The target is the UPF0250 protein DKW60_18310 from Pseudomonadota, or possibly one domain of it: MSEEQESLIDFPCDFMIKAMGKTDSDFHQNVVEIGHRHDPKFDVTRIVARESKNGTYTSLSVTVYAESKPHLDKIYQDLFDNEHVLWAL

The starting design is a 71-residue minibinder: QRERERRAYEREALRLLRRMRAQHRFIRSIREAVRIWDEFGDPKDFEEVFSPEDARLMRKLVDYYKRYLAQ

Structure prediction before any mutation:
Amino acid sequence: MSEEQESLIDFPCDFMIKAMGKTDSDFHQNVVEIGHRHDPKFDVTRIVARESKNGTYTSLSVTVYAESKPHLDKIYQDLFDNEHVLWAL
Amino acid sequence: QRERERRAYEREALRLLRRMRAQHRFIRSIREAVRIWDEFGDPKDFEEVFSPEDARLMRKLVDYYKRYLAQ
């Protein structure tokens, strides 16, 4: 089921990750740094930011060029290891 | 009765979280997720990355926690 969905991904591909964090924190900068770490050509055009209605939270839709499942897994692990990332979907 | 319902909702939330972690996705805290979900207020923001079934479950869990965390 979930495994079938991920096993059907044709790598390499552009993959969108939706991450959430506090607007007034290092969240946005940390996500940019993670993107650069895993894709040297990553830049701010790969991120779409939206703020919640009160501005407390920021949603980042981050498109990464994923070369393989293990590559994508490493990106998610770096997001998980960052305390400012409240979720990564 | 209320305790039984709370435990059932928590089990559903844990099932959802485990399913996401199998795909390396995560929500760090349900309580924070309730605040995030409430402040965005538009299920469209989550339907991009959730199946319709998981989005419905998340909405139910958020509604439940709002009732019992409010006040």

The site spans the target's strands and an adjoining helix. The strands present a largely hydrophobic surface of Met20, Tyr57, Leu86, Trp87 and Leu89, bordered by Lys18, Arg50 and a polar loop from Ser52 to Thr56. The helix contributes Asp73, Tyr76, Gln77 and Phe80.

All structures and changes in binding described here come from computational modelling rather than measurement. Each candidate is made from, and compared with, the current lead, which is initially the starting design.

## Candidate 1

In Arg19Val + Met20Asp + Ile36Arg, the binder's Arg19 has no stable partner, its Met20 rests on target Leu89, and its Ile36, in helix 2, sits among target Met20, Tyr57, Leu86 and Trp87. The result is a large predicted loss. The binder can no longer be placed reliably, probably because charges replace hydrophobic contacts, although the three effects cannot be separated.

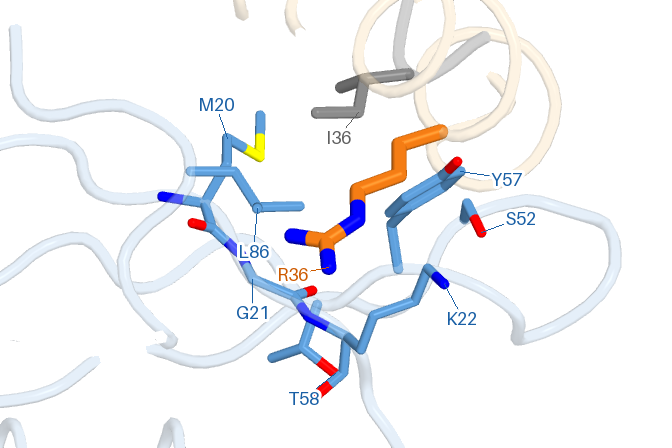
Ile36Arg, with the old side chain in gray, the new in orange, and target residues including Met20, Tyr57 and Leu86 in blue. Here and below, any dashes link polar atoms that lie close in one sampled model; a bond that most other predictions lack is treated as absent in the text.

## Candidate 2

His24Asn + Val49Ile + Glu53Ala alters a loop histidine that hydrogen-bonds to target Asp73 and contacts Tyr76, a helix 3 valine lying against target Lys18 and Leu89, and a helix 4 glutamate without lasting contacts. A predicted gain makes this the current lead.

Asn24 keeps the histidine's contacts, Ile49 shifts to target Arg50, and Ala53 stays free, while the binder's Met20 loosens from target Leu89. The larger isoleucine may fit the strand surface better, but the contacts offer no clear explanation.

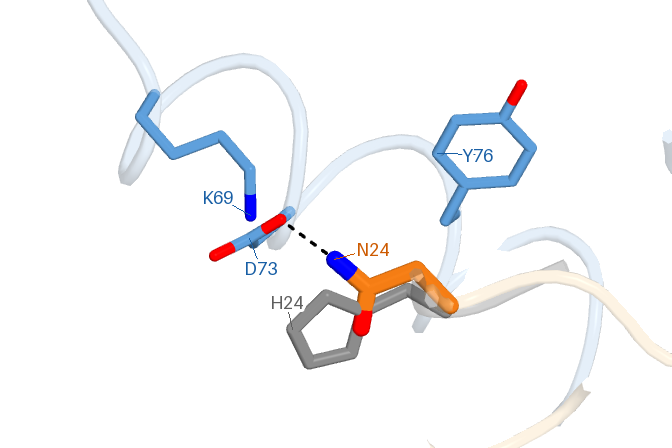
His24Asn beside target Lys69, Asp73 and Tyr76.

## Candidate 3

The single change Met20Leu affects a helix 1 methionine that now only grazes target Leu89. It brings a large predicted loss, with no dependable binding arrangement. So marginal a contact does not explain this response to a conservative substitution.

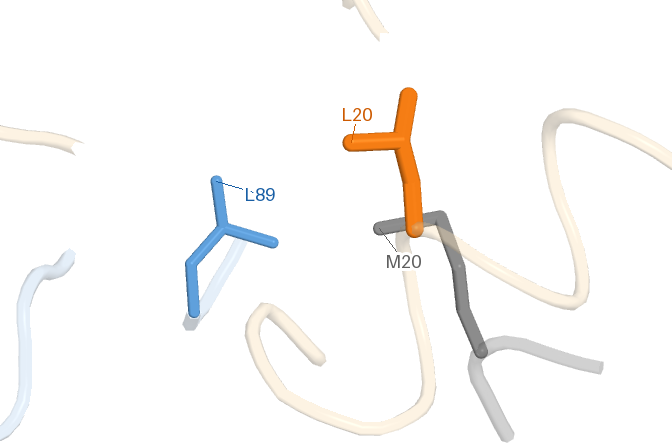
The binder's Met20Leu near target Leu89.

## Candidate 4

Next comes Asn24Gly + Phe50Leu + Tyr68Phe. In the binder's loops, Asn24 engages target Asp73 and Tyr76, and Phe50 lies against target Lys18, Trp87 and Leu89; Tyr68, in helix 4, has no regular partner. The candidate shows a predicted gain, and all three changes are carried forward.

Gly24 gives up the hydrogen bond to target Asp73, Leu50 retains only Leu89, and Phe68 remains unengaged. Elsewhere, binder Met20 regains target Leu89, Glu48 forms a salt bridge with target Arg50, and Ile49 reaches target Ser59, though Arg35 leaves target Tyr57. Smaller loop residues may allow their neighbours to settle more favorably.

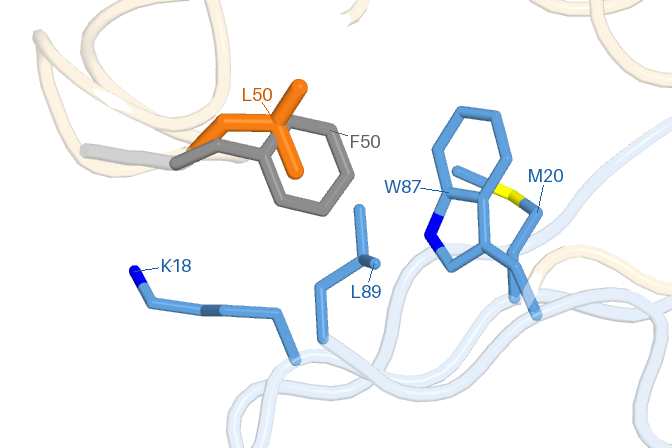
Phe50Leu with target Lys18, Met20, Trp87 and Leu89.

## Candidate 5

Phe26Pro + Ala33Ser + Glu39Ala involves three separate patches. The binder's loop residue Phe26 nestles among target Leu79, Phe80, Val85, Trp87 and Ala88, pairing with the backbone of Ala88. In helix 2, Ala33 touches target Trp87, and Glu39 hydrogen-bonds to target Ser52 and Thr56. The predicted loss is large.

Pro26 touches only target Tyr76 and Phe80, Ser33 has no stable contact, and Ala39 keeps only target Tyr57. Proline lacks both an aromatic ring and a backbone NH, and alanine cannot replace the glutamate's side-chain hydrogen bonds, so several anchors probably weaken together.

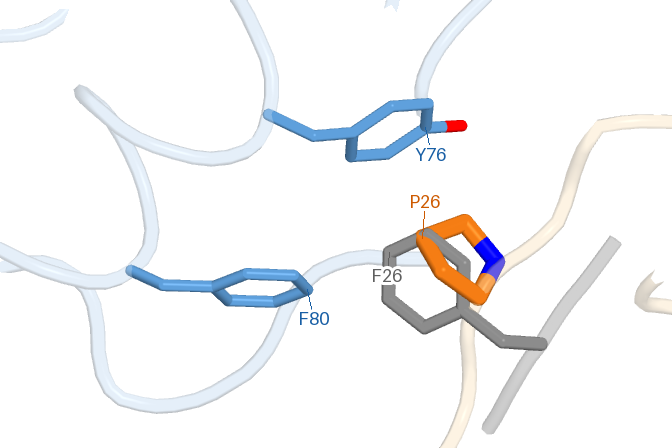
Phe26Pro beside target Tyr76 and Phe80.

## Candidate 6

Ile27Asp + Ile36Ser + Leu50Phe replaces a loop isoleucine on target Trp87, the helix 2 isoleucine on the central hydrophobic surface, and a loop leucine on target Leu89. A large predicted loss follows, and the binder's position becomes uncertain. Aspartate and serine are plausibly too polar to cover the area around target Trp87, although restoring Phe50 may also contribute.

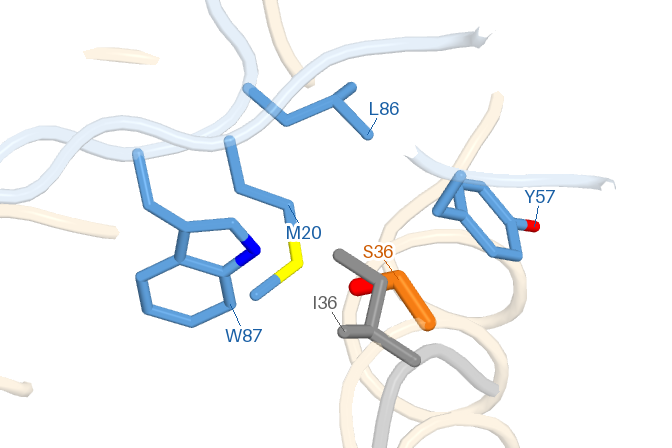
Ile36Ser among target Met20, Tyr57, Leu86 and Trp87.

## Candidate 7

Met20Leu returns, now in a lead whose methionine sits against target Leu89. This time it yields a predicted gain and is retained.

Leu20 keeps that contact, while binder Phe40, Phe46 and Ile49 pick up target Ser59, Met20 and Lys18, respectively. A few contacts disappear, including the salt bridge from binder Glu48 to target Arg50. The contrast with candidate 3 suggests that leucine's value depends on its surroundings, perhaps the nearby Gly24, although the contacts do not establish why.

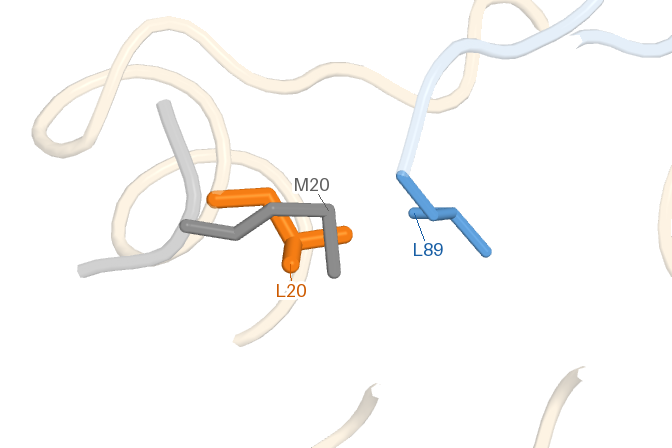
Met20Leu in the binder, shown with target Leu89.

## Candidate 8

Arg21Glu + Glu32Gln + Asp45Asn changes one charged residue in each of the first three helices. Arg21 hydrogen-bonds to target Gln77 and leans on Phe80, Glu32 hydrogen-bonds to target Tyr57 and touches Leu86, and Asp45 forms salt bridges with target Lys18 and Arg50. Together they produce a predicted loss.

Glu21 disengages, Gln32 retains only target Leu86, and Asn45 keeps a hydrogen bond to target Arg50. The weakening of polar interactions at all three positions is the likely cause.

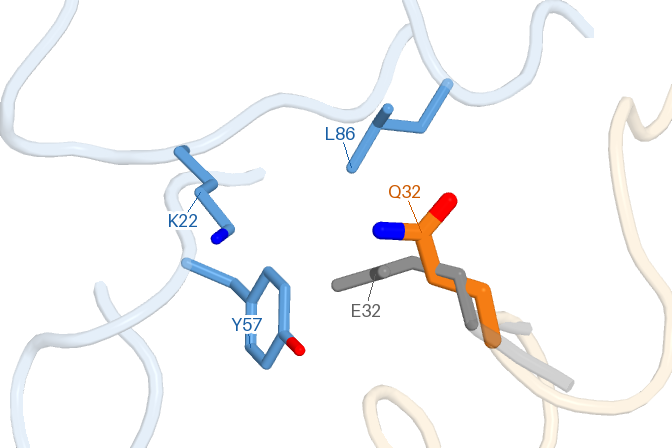
Glu32Gln with target Lys22, Tyr57 and Leu86.

## Candidate 9

In Arg28Phe + Asp38Trp + Asp45Glu, the original loop arginine hydrogen-bonds to the target backbone at Phe80, Asn82 and Val85, while its own backbone pairs with Leu86. Binder Asp38 merely brushes target Lys53, and Asp45 pairs with target Lys18 and Arg50. The candidate suffers a large predicted loss and has no well-defined placement. Phenylalanine cannot donate arginine's side-chain hydrogen bonds, which may account for part of this.

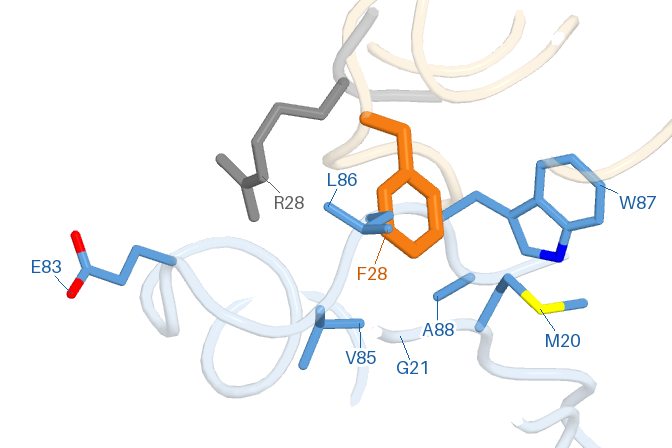
Arg28Phe near target Glu83, Val85, Leu86 and Trp87.

## Candidate 10

Before Ile27Thr + Glu39Lys + Phe40Val, binder Ile27 contacts target Trp87 and Leu89, Glu39 holds the target's polar loop, and Phe40, just beyond helix 2, covers target Met20, Arg50, Glu51, Ser52 and Ser59. The outcome is a large predicted loss, without a credible complex. Charge reversal probably disturbs the loop's hydrogen bonds, while threonine and valine offer less hydrophobic surface.

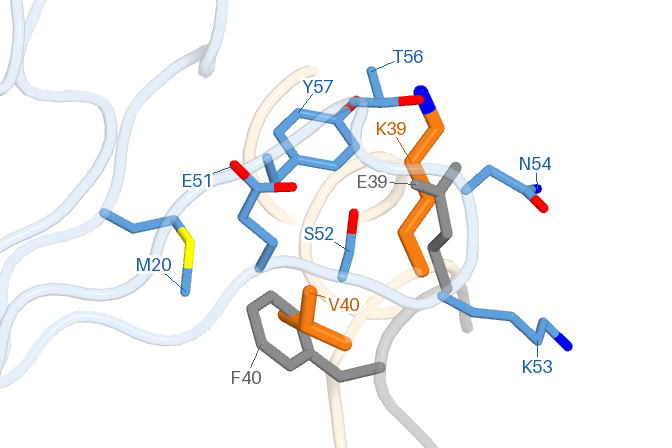
Phe40Val and Glu39Lys with target Met20, Ser52, Lys53, Thr56 and Tyr57.

## Candidate 11

Gly41Pro changes a residue between helices 2 and 3 that has no persistent target contact. Predicted binding is essentially unchanged, and the current lead keeps glycine. Pro41 only skims target Lys53, suggesting that this loop position tolerates rigidity without benefiting from it.

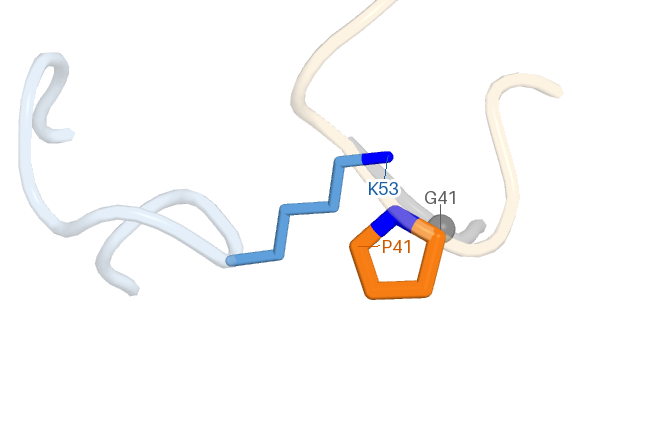
Gly41Pro beside target Lys53.

## Candidate 12

Arg21His isolates the helix 1 arginine that reaches target Gln77 and Phe80. There is a predicted loss. His21 forfeits the hydrogen bond and scarcely meets the phenylalanine, although binder Arg35 recovers target Tyr57. Arginine's reach seems useful here, consistent with the disengagement of the shorter glutamate in candidate 8.

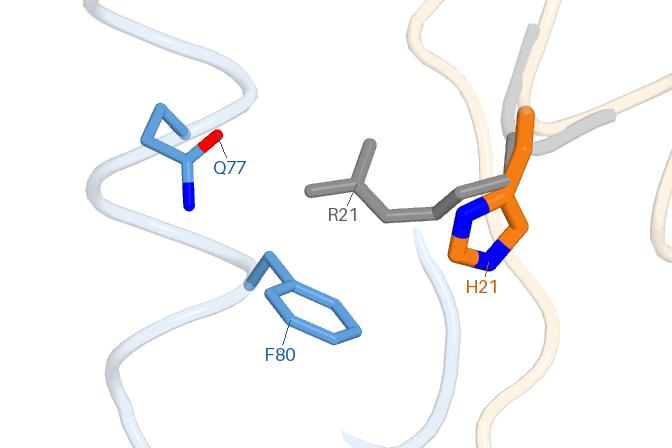
Arg21His with target Gln77 and Phe80.

## Candidate 13

Ile27Val + Phe46Arg + Glu48Leu alters the loop isoleucine on target Trp87 and Leu89, along with two helix 3 residues. Of these, Phe46 contacts target Met20, Ser59 and Trp87, whereas Glu48 currently has no stable partner. The combination gives a predicted gain and becomes the current lead.

Val27 makes only glancing contacts and Arg46 no lasting ones, but Leu48 rests on target Arg50 and makes a backbone hydrogen bond to Lys18. Binder Ile49 moves from target Lys18 and Leu89 onto Met20 and Ser59. This may compensate for the missing phenylalanine, though no single change can be credited.

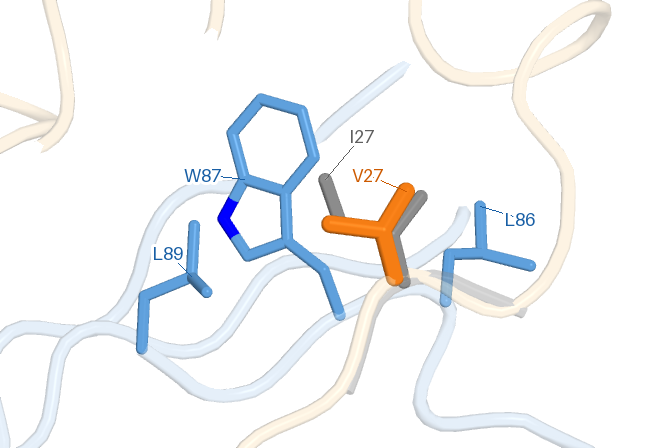
Ile27Val beside target Leu86, Trp87 and Leu89.

## Candidate 14

Gly24Tyr + Ala33Tyr + Glu39Leu replaces a glycine that grazes target Tyr76, the alanine against target Trp87, and the glutamate bonded to target Ser52 and Thr56. A large predicted loss results, leaving the binding geometry unresolved. Tyrosine may crowd position 33, and leucine, like the earlier alanine and lysine at position 39, lacks a side-chain acceptor for the target's hydroxyl groups.

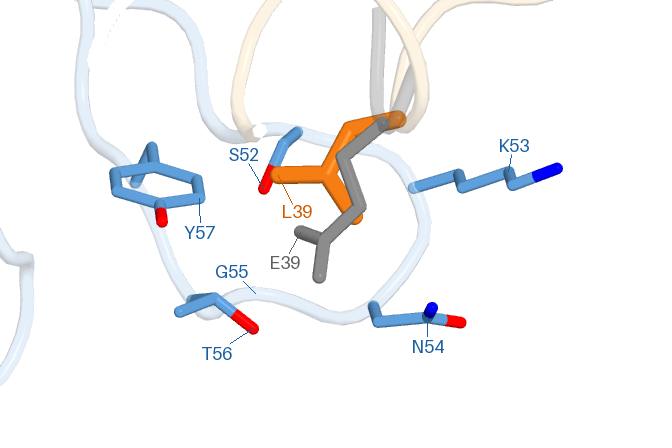
Glu39Leu alongside target residues Ser52 to Tyr57.

## Candidate 15

All of Arg35Phe + Ile36Arg + Asp38His falls in helix 2, where Arg35 lies on target Tyr57, Ile36 occupies the hydrophobic centre, and Asp38 lightly touches target Lys53. The predicted loss is large, and no trustworthy placement emerges. As in candidates 1 and 6, a polar side chain at position 36 is a likely contributor, though it is not tested alone.

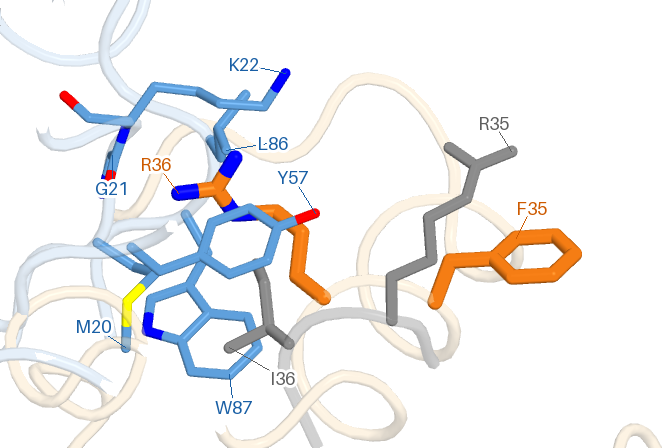
Ile36Arg and Arg35Phe with target Met20, Tyr57, Leu86 and Trp87.

## Candidate 16

Gly24Met + Arg28Trp + Leu50Val changes three loop residues: the glycine near target Tyr76, the arginine bonded to the target backbone, and a leucine now resting on target Trp87. This causes a large predicted loss, with no reliable bound structure. Tryptophan's rigid ring probably cannot reproduce the way arginine donates hydrogen bonds in several directions.

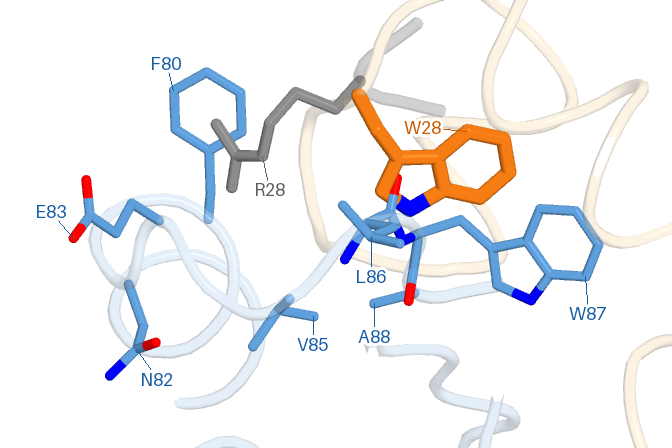
Arg28Trp near target Phe80, Asn82, Val85 and Leu86.

## Candidate 17

In Phe40His + Asp54Leu + Met58Ile, the outgoing phenylalanine covers target Met20 and Arg50 to Ser52, while Asp54 and Met58 in helix 4 touch target Leu89 and Trp87, respectively. The candidate incurs a large predicted loss and cannot be positioned with confidence. Histidine may be too polar for the phenylalanine's patch, but the helix 4 changes could matter as much.

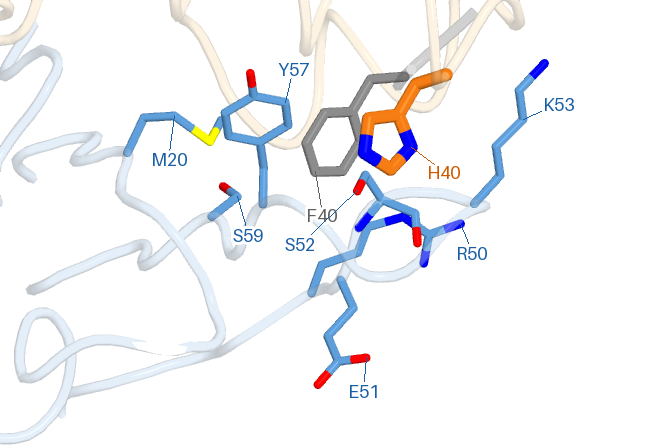
Phe40His with target Met20, Arg50, Glu51 and Ser52.

## Candidate 18

Arg25Val exchanges a loop arginine that spans target Tyr76 and Leu89. A predicted loss follows. Val25 keeps only Leu89; binder Leu20 also leaves target Leu89, and Arg21 releases target Gln77 and Phe80. Despite some new contacts elsewhere, the short side chain appears less able to hold helix 1 against the target.

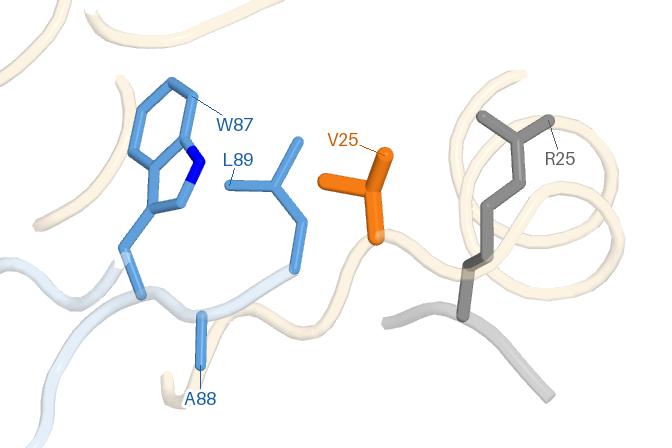
Arg25Val beside target Trp87, Ala88 and Leu89.

## Candidate 19

Arg28Glu + Glu32Met + Phe40Arg replaces the arginine bonded to the target backbone, the glutamate bonded to target Tyr57, and the phenylalanine over target Met20. The result is a large predicted loss, with no convincing complex. Glutamate cannot donate hydrogen bonds to backbone carbonyls, methionine is a poor partner for a hydroxyl, and arginine brings charge to a partly hydrophobic patch, so any of the three could contribute.

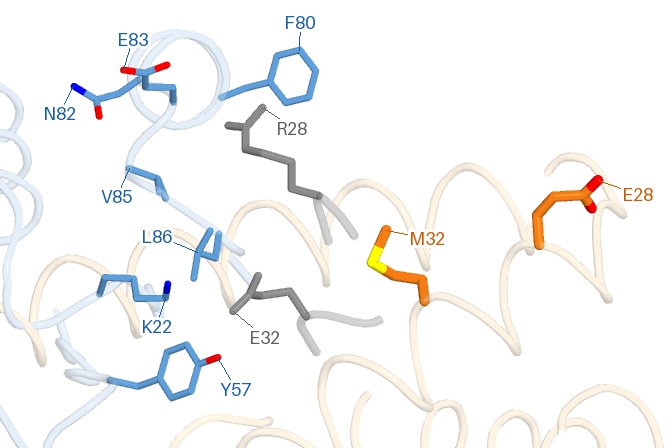
Arg28Glu and Glu32Met with target Tyr57, Phe80, Asn82, Val85 and Leu86.

## The final design and what the predictions favor

Candidate 13 is the best design overall, with a large predicted gain over the start: QRERERRAYEREALRLLRRLRAQGRFVRSIREAVRIWDEFGDPKDRELILSPADARLMRKLVDYYKRFLAQ

It carries Met20Leu + His24Gly + Ile27Val + Phe46Arg + Glu48Leu + Val49Ile + Phe50Leu + Glu53Ala + Tyr68Phe, accumulated through candidates 2, 4, 7 and 13.

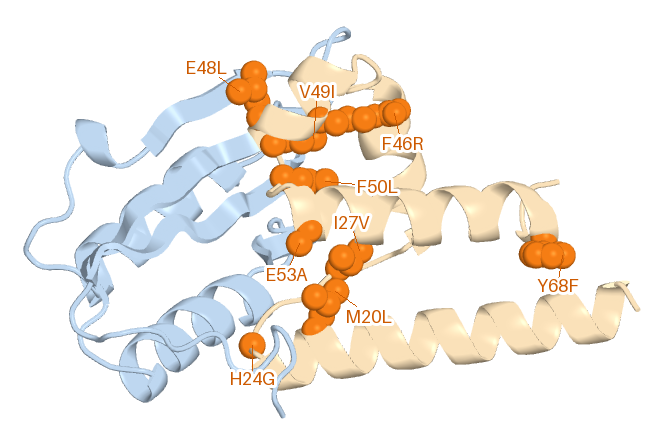
The final complex, with the target in pale blue, the binder in pale orange, and side chains that differ from the start as orange spheres.

The predictions favor a binder with a hydrophobic centre. Phe26 fits between the target's helix and last strand, Ile36 covers target Met20, Tyr57, Leu86 and Trp87, a small Ala33 meets target Trp87, and Phe40 lies over target Met20. Specific polar contacts surround this centre: Arg28 to the target backbone, Glu39 to target Ser52 and Thr56, Glu32 to target Tyr57, and Asp45 to target Arg50. The backbones of binder positions 26 and 28 also pair with the target's last strand. Support for these positions comes from combined changes, whereas single changes support the long arginines at 21 and 25, which reach the target's helix.

The predicted gains arise around these anchors, in designs with aliphatic side chains at binder positions 20, 48, 49 and 50, and they can depend on the surrounding sequence, as Leu20 shows. The predictions disfavor combinations that put polar residues at 27 or 36, remove the phenylalanine at 26 or 40, or replace the hydrogen-bonding side chains of Arg28 and Glu39.